# Designing a minibinder for a lipoyl-binding domain

Our target was a lipoyl-binding domain-containing protein from Hymenolepididae.

Target sequence: MFAKALRLFAVAPKVSSLLIHTNARVMCPIIIKMPSLSPTMNEGEITKWYKTEGEEICSGDLLCQVKTDKAEIDLDTEDEGILAKIIKPEHSINKVNAPIGLIATEDEEWEDIQKNWEAHVPKLD

Starting binder: SLFRRVVILFIILRLIYRRAIRSRGRREFLRNYREFKFEHKIAVRELKRLGEDPRYAEEYREIRELMRRYWREAFRRRRRNYRHQ

A model of the two together, with the target as the first chain:
């Protein structure tokens, strides 16, 4: 009657990869980047941040207002978490795709990301 | 219709939210939280599309605030569970 159990109950969760000197958890905050708001946009000015560091971000929230040569547009996000770092302040002018902020997930300590924020941003010269 | 779809998604989300918040232990909560997070993202995407229609501006605001409240309560409980590891 219960003879369905062949021997293939085995889920194969894997052999742990060897995580040498990884007592620290891997933190991968979400990088907020200056968006391309029009086909001709090269850069935009952040005129206002609607969030402060340490503030919760729900999907759909407004993050900041971006001014281009054609319009001022509110930037929203589909991401969620805590705003850990404002990388580019109000009134900064930033190229499309430049990192402008960091969002910590629910599994991350946002204060740690804030303190060591530079480690989470790709270095481009 | 888009509005009917959004209402259905909201009803499902509320049920999943209640299951997550009413979880009786950490393991059960984490399992139910994962489902809530997935459904919340879908519901928010469809709600954003509804918000582009001025005929539904009031309904959009009401549903958005409720979804935001559910998200906030679940997110804060998830963080409390993380910090108590």

Every structure and every change in binding here was computed by a predictive model, not measured.

## The helical face and its charged flanks

We began with R68→Y/W71→R, built from the starting design and predicted to be a far weaker binder. On the binder's third helix, R68 had formed a salt bridge with target D61, while W71 had rested against target E56, I57, C58 and E80 and hydrogen-bonded to E80. The variant could not be placed reliably on the target. Losing either the charge pair or the broad ring could have been responsible.

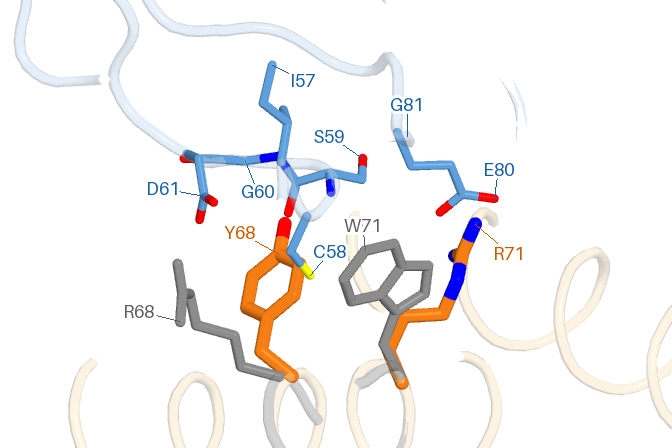
R68→Y/W71→R overlaid on the earlier pose near target C58, D61 and E80, with old side chains gray, new ones orange and target residues blue. These views use one predicted model apiece and draw its polar contacts as dashes; a bond that most other predictions lack is treated as absent in the text.

Introduced into the same binder, K48→E/R83→K was a large setback for predicted binding. K48, on the second helix, had paired with target D76, and R83, in the binder's tail, with target E109. No dependable arrangement emerged. Lysine kept the tail's charge, so the likelier culprit was the glutamate facing an aspartate, though neither substitution was tested alone.

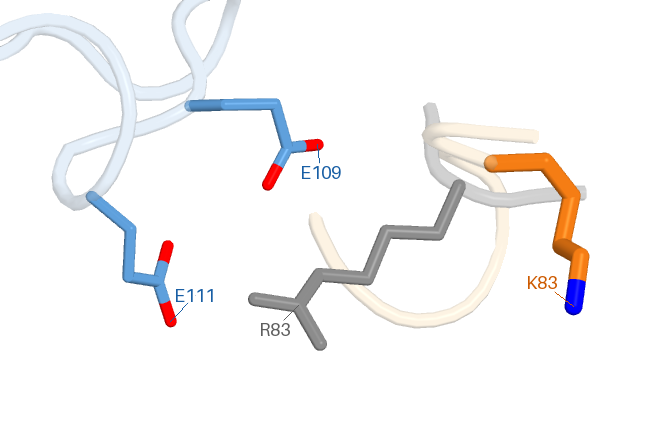
R83→K overlaid on the earlier pose near target E109 and E111.

With L15→R, modelled association was disfavored relative to the working design, still our starting sequence. Neither side chain at this first-helix position held a lasting contact with the target, yet the binder shifted and its Y82 left target D107. Perhaps the new charge disturbed the binder's own packing; the contacts did not settle it.

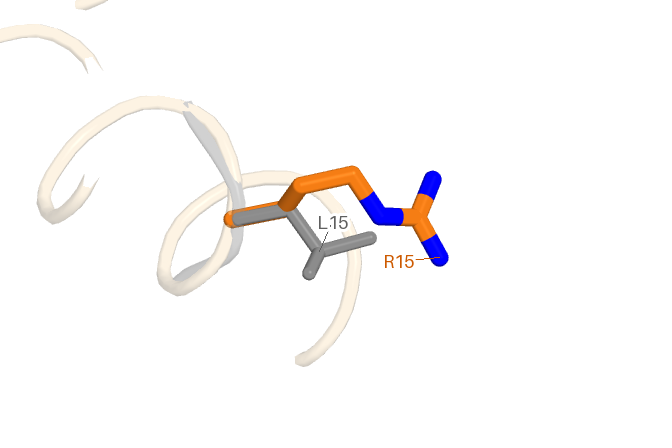
L15→R, with no target residue near enough to draw.

The W71→L/F75→H variant was predicted to bind far more weakly. A helical turn beyond W71, the binder's F75 had covered target E56, G81, I82 and E106. With a smaller side chain at one position and a more polar one at the other, the model found no convincing fit, plausibly because so much nonpolar surface was gone.

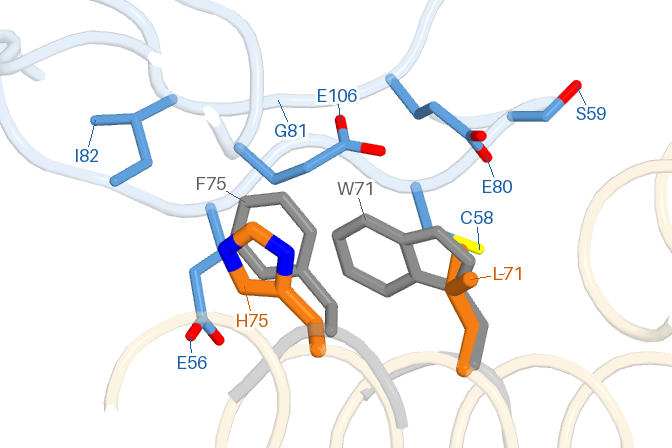
W71→L/F75→H overlaid on the earlier pose near target C58, E80 and I82.

Next, R45→Q/K48→S was a major loss for computed binding. These second-helix residues had formed salt bridges with target E78 and D76, respectively. Their replacements could hydrogen-bond but carried no charge, and the binder's placement became uncertain. That suggested polarity alone was not enough opposite these acids.

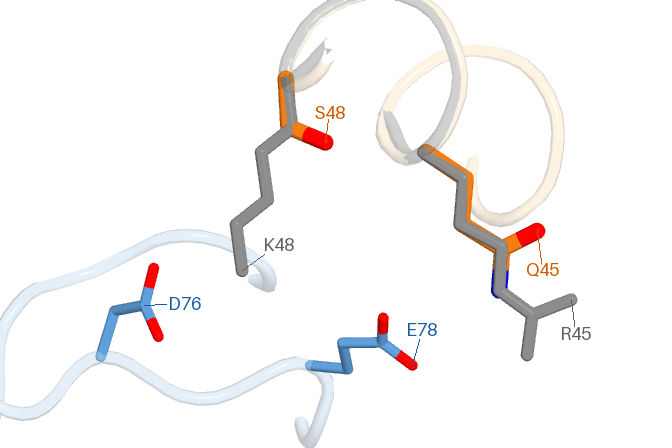
R45→Q/K48→S overlaid on the earlier pose near target D76 and E78.

For the binder carrying K37→R, predicted association was strongly disfavored. From the second helix, K37 had lain against target E80 and paired with both E80 and E106. Arginine preserved the charge, yet gave no trustworthy complex. Its longer reach and wider tip may have suited that space poorly.

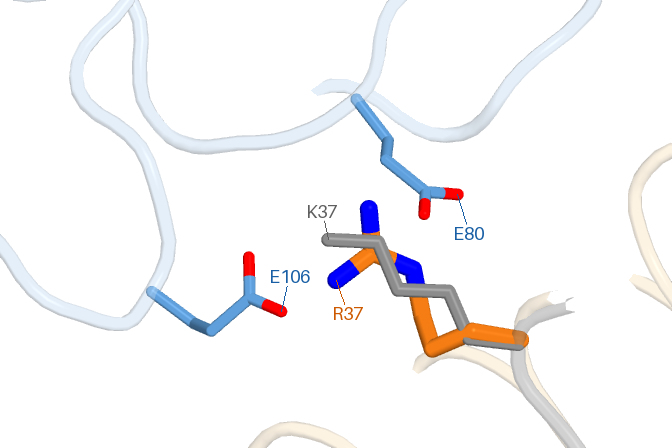
K37→R overlaid on the earlier pose near target E80 and E106.

## Around the target's acidic loops

The R77→M/Y82→F variant was predicted to be the stronger binder, and it became the working design. Both positions lay on the third helix. Residue 77 had no persistent target contact before or after, while residue 82 gave up its contact with target D107, including a backbone hydrogen bond. Elsewhere, binder R64 settled against target G60, and binder Y33 lost its hydrogen bond to target E106. These contacts did not readily explain the gain, and neither substitution could take the credit alone.

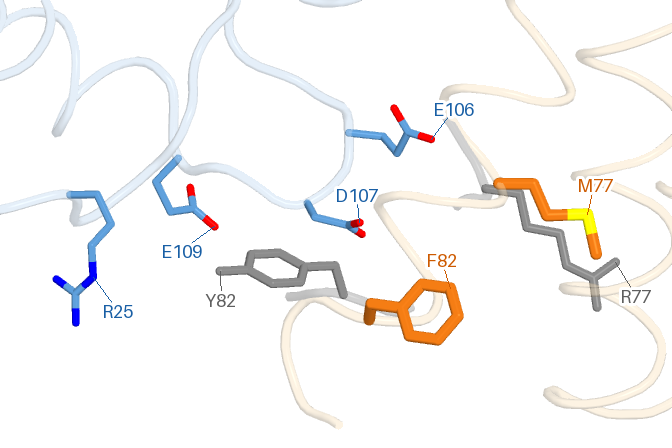
R77→M/Y82→F near target E106, D107 and E109.

In this new background, K37→P was a severe setback for modelled binding. It removed the lysine's salt bridges to target E80 and E106, and no reliable docking remained. Proline lacks the backbone hydrogen a helix needs, so it may also have distorted the second helix.

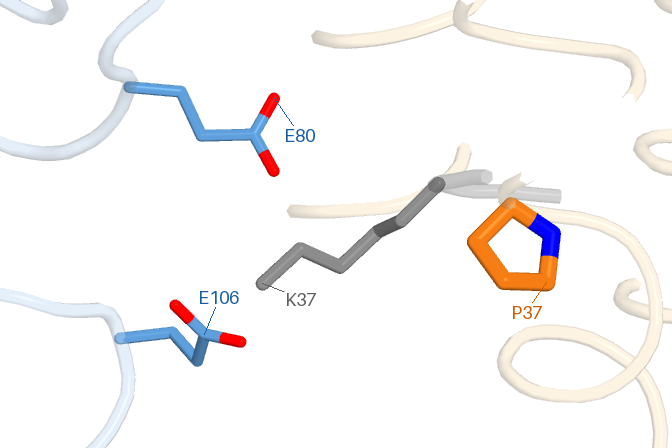
K37→P overlaid on the earlier pose near target E80 and E106.

With K41→R/F75→Y, computed association fell far below that of the working design. Binder K41 had only grazed target E78, whereas R41 formed a salt bridge with E80. Y75 stayed against target G81, I82 and E106 but lost E56. The binder moved, its R79 leaving target I82 for the E108 backbone and the charge of E109. The tyrosine hydroxyl may have fitted badly, although it was not tested alone; new salt bridges were evidently no guarantee of improvement.

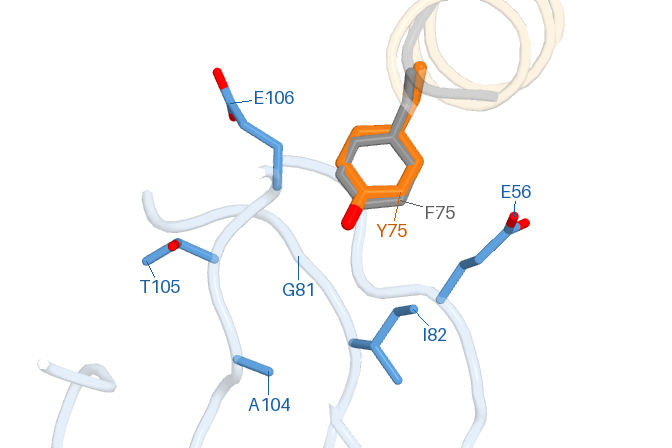
F75→Y near target E56, G81, I82 and E106.

The R79→W variant came out far weaker in the prediction. Near the end of the third helix, R79 had leaned on target I82 and E106. With tryptophan, the model could not position the binder with confidence. A rigid, neutral ring was probably a poor substitute for a flexible, positive side chain beside the target's acidic run from E106 to E109.

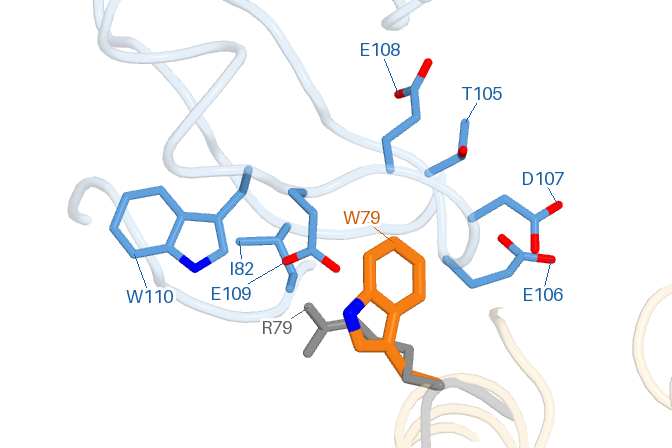
R79→W overlaid on the earlier pose near target I82, E106 and E108.

Introducing V44→I set predicted binding back. On the second helix, valine had sat against target S59, which isoleucine only brushed. The binder shifted, and its R64 lost both a hydrogen bond to the S59 backbone and contact with target G60. The extra carbon may have nudged the helices away from this loop.

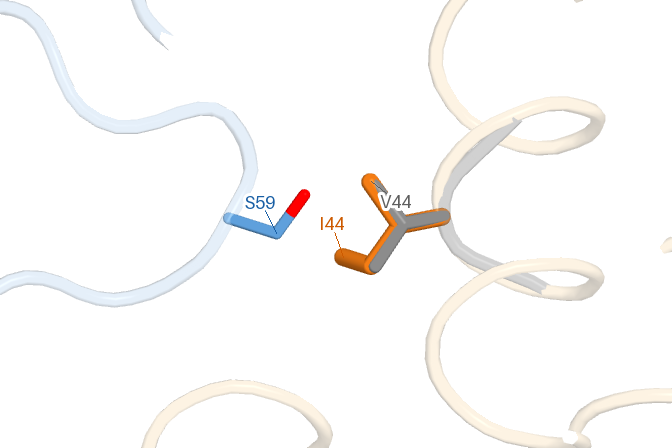
V44→I near target S59, with the old binder overlaid on the new pose.

For the binder carrying R78→Y, modelled association was favored over the working design, and the substitution was carried forward. On the third helix, arginine had touched target E106 and formed a salt bridge with D107. Tyrosine lay against both and hydrogen-bonded to D107. Binder Y33 regained its hydrogen bond to target E106, and binder R79 traded packing against E106 for hydrogen bonds to the E106 and E108 backbone. Binder K37 lost its pairing with target E80. A closer fit along this loop apparently outweighed the lost charge pairs.

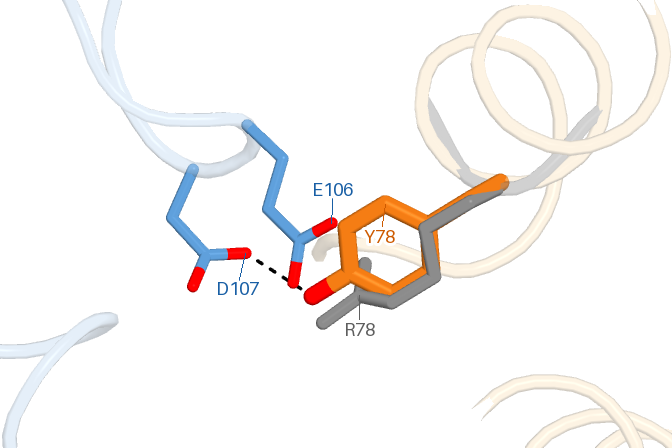
R78→Y near target E106 and D107, with the old binder overlaid on the new pose.

## The aromatic centre and its neighbours

Built from that working design, K41→R/W71→F was predicted to be the weaker binder. Position 41 exchanged a hydrogen bond to the backbone of target E78 for a salt bridge with E80. F71 still met target C58 and E80, but lost tryptophan's reach to E56 and I57 and its hydrogen bond to E80. Binder R64 also lost its pairing with target D61. The smaller ring was a plausible cause, though this trial could not separate the two.

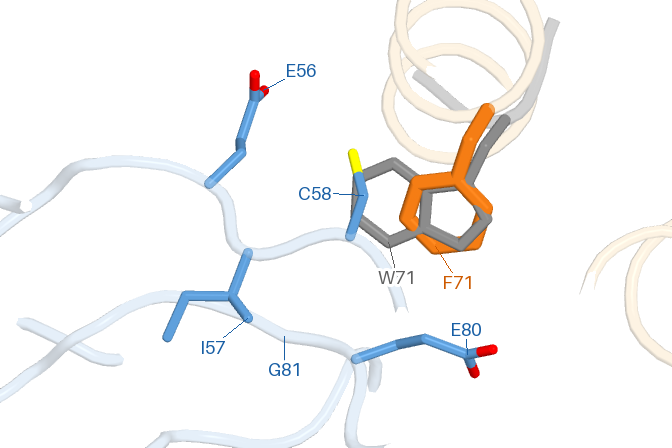
W71→F near target E56, I57, C58 and E80.

On its own, W71→F was also a setback for computed binding. The same ring contacts disappeared, as did the salt bridge from binder R64 to target D61, while binder K41 now paired with target E80. So the ring change was sufficient, suggesting that tryptophan's breadth and its hydrogen-bonding nitrogen offered more than aromatic character alone.

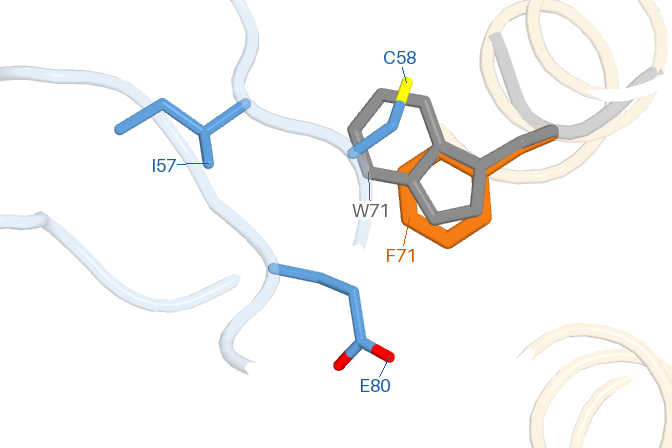
W71→F near target I57, C58 and E80, with the old binder overlaid on the new pose.

With W71→F/R72→L, predicted association was heavily disfavored. F71 again held only target C58 and E80. Its neighbour L72 still touched target E56 but could not keep arginine's salt bridge to it. The binder shifted: its R64 lost the pairing with target D61, its F75 left target E56, and its R79 left target I82. Since the drop exceeded that of W71→F alone, the charge at 72 probably helped hold this face in register.

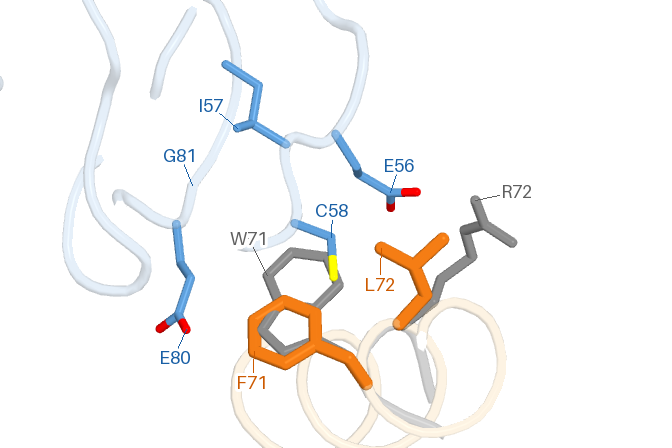
W71→F/R72→L near target E56, C58 and E80.

The K37→N/R79→T variant was modelled as a much weaker binder. K37 had paired with target E106, while R79 had rested on target I82 and hydrogen-bonded to the backbone of E106 and E108. No well-defined complex emerged. The shorter, neutral replacements presumably could not make those contacts, though their separate costs were unknown.

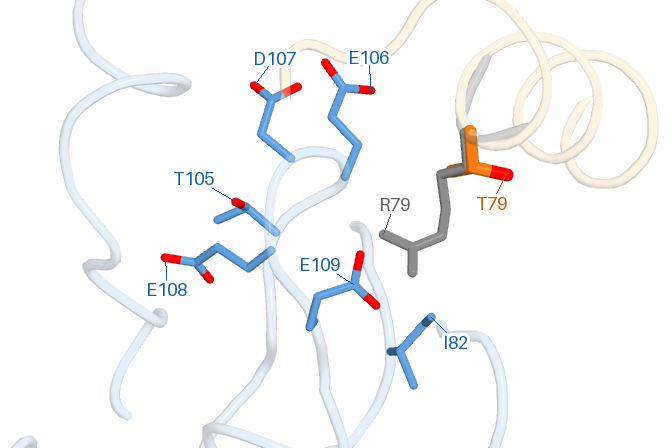
R79→T overlaid on the earlier pose near target I82, E106 and E108.

Introduced together, K37→S/R76→L dealt predicted binding a heavy blow. The binder gave up salt bridges from K37 to target E106 and from third-helix R76 to target E56, and its position was left unresolved. Stripping positive charge from both helices likely reduced their attraction to this acidic surface.

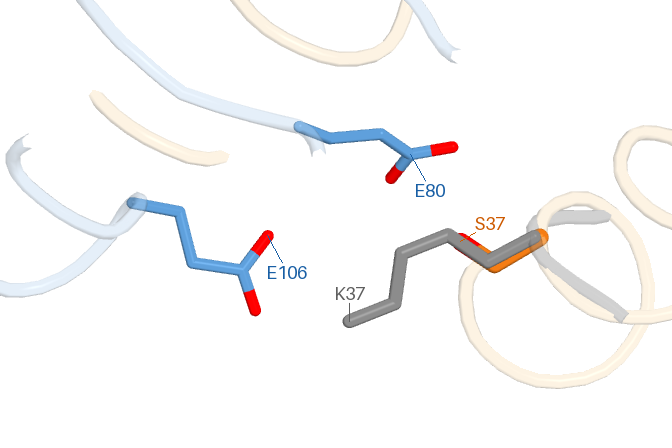
K37→S overlaid on the earlier pose near target E80 and E106.

For the binder carrying F75→M, computed association was far less favorable. Methionine retained target E56 and E106 but lost G81 and I82. Binder R45 also lost its salt bridge to target E78, and binder W71 its contact with target E56. A flexible hydrophobic chain seemed unable to cover this patch as the flat ring had.

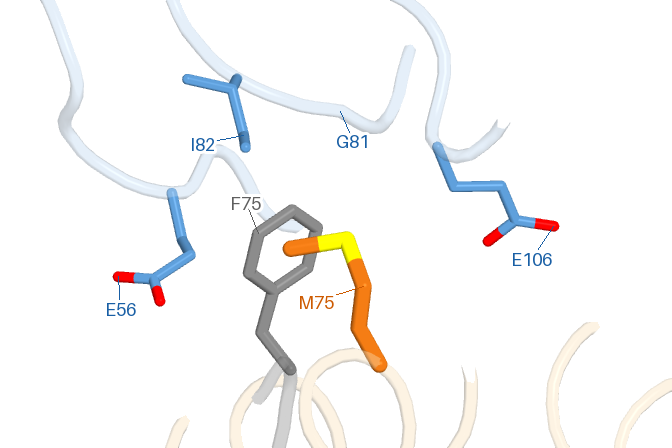
F75→M near target E56, G81, I82 and E106.

The K37→F/F75→Y variant was predicted to bind much more weakly. It removed the lysine's salt bridge to target E106 and added a hydroxyl to the ring over target G81 and I82. The model offered no credible placement. Either substitution could have contributed, since every other variant touching these positions had also fared badly.

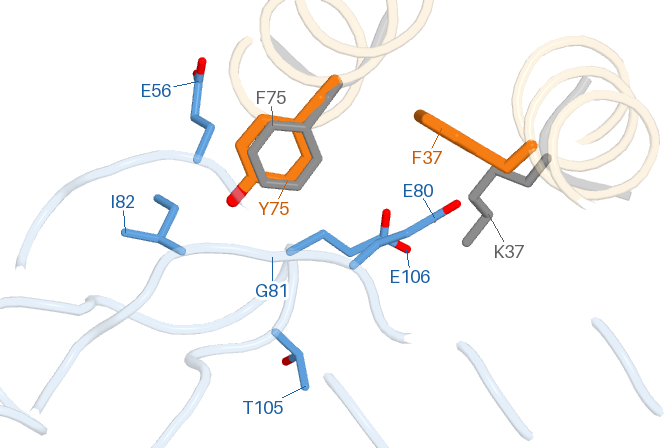
K37→F/F75→Y overlaid on the earlier pose near target E80, I82 and E106.

## The whole interface

The best design carried R77→M/R78→Y/Y82→F. It had a confidently modelled interface and was predicted to bind far better than the start.

Final binder: SLFRRVVILFIILRLIYRRAIRSRGRREFLRNYREFKFEHKIAVRELKRLGEDPRYAEEYREIRELMRRYWREAFRMYRRNFRHQ

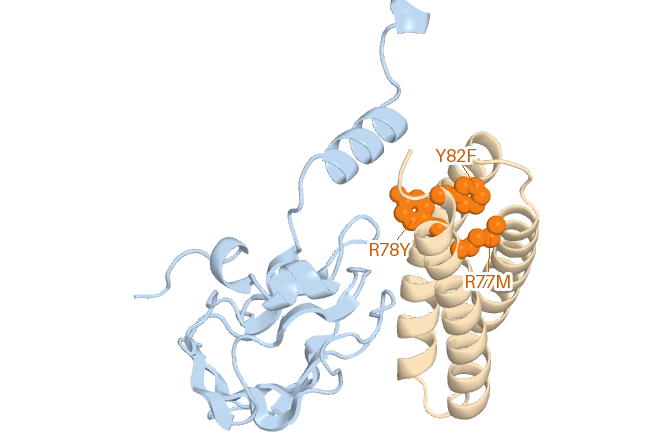
The final complex, with the target pale blue, the binder pale orange and side chains that differ from the start as orange spheres.

So what did this target want? At the centre, the predictions favored tryptophan at binder position 71, spanning target E56 to C58 and hydrogen-bonding to E80, and phenylalanine at 75, over target G81 and I82.

Around those rings, they favored positive side chains facing the target's acids: binder K37 at E106, R45 at E78, K48 at D76, R64 and R68 at D61, R72 and R76 at E56, and R83 at E109. The case for lysine at 37 was clearest, because even arginine fell far short; the others were changed only in pairs or, for R64, never. Along the target's E106 to E109 loop, the model preferred tyrosine at binder position 78 and arginine at 79, with M77 and F82 helping as a pair for reasons that stayed unclear.

The predictions argued against shrinking the central rings or making them more polar, removing or reversing the flanking charges, enlarging binder V44, and putting arginine in place of binder L15. Even on so acidic a surface, they favored charge only where the side chain's shape also suited the site.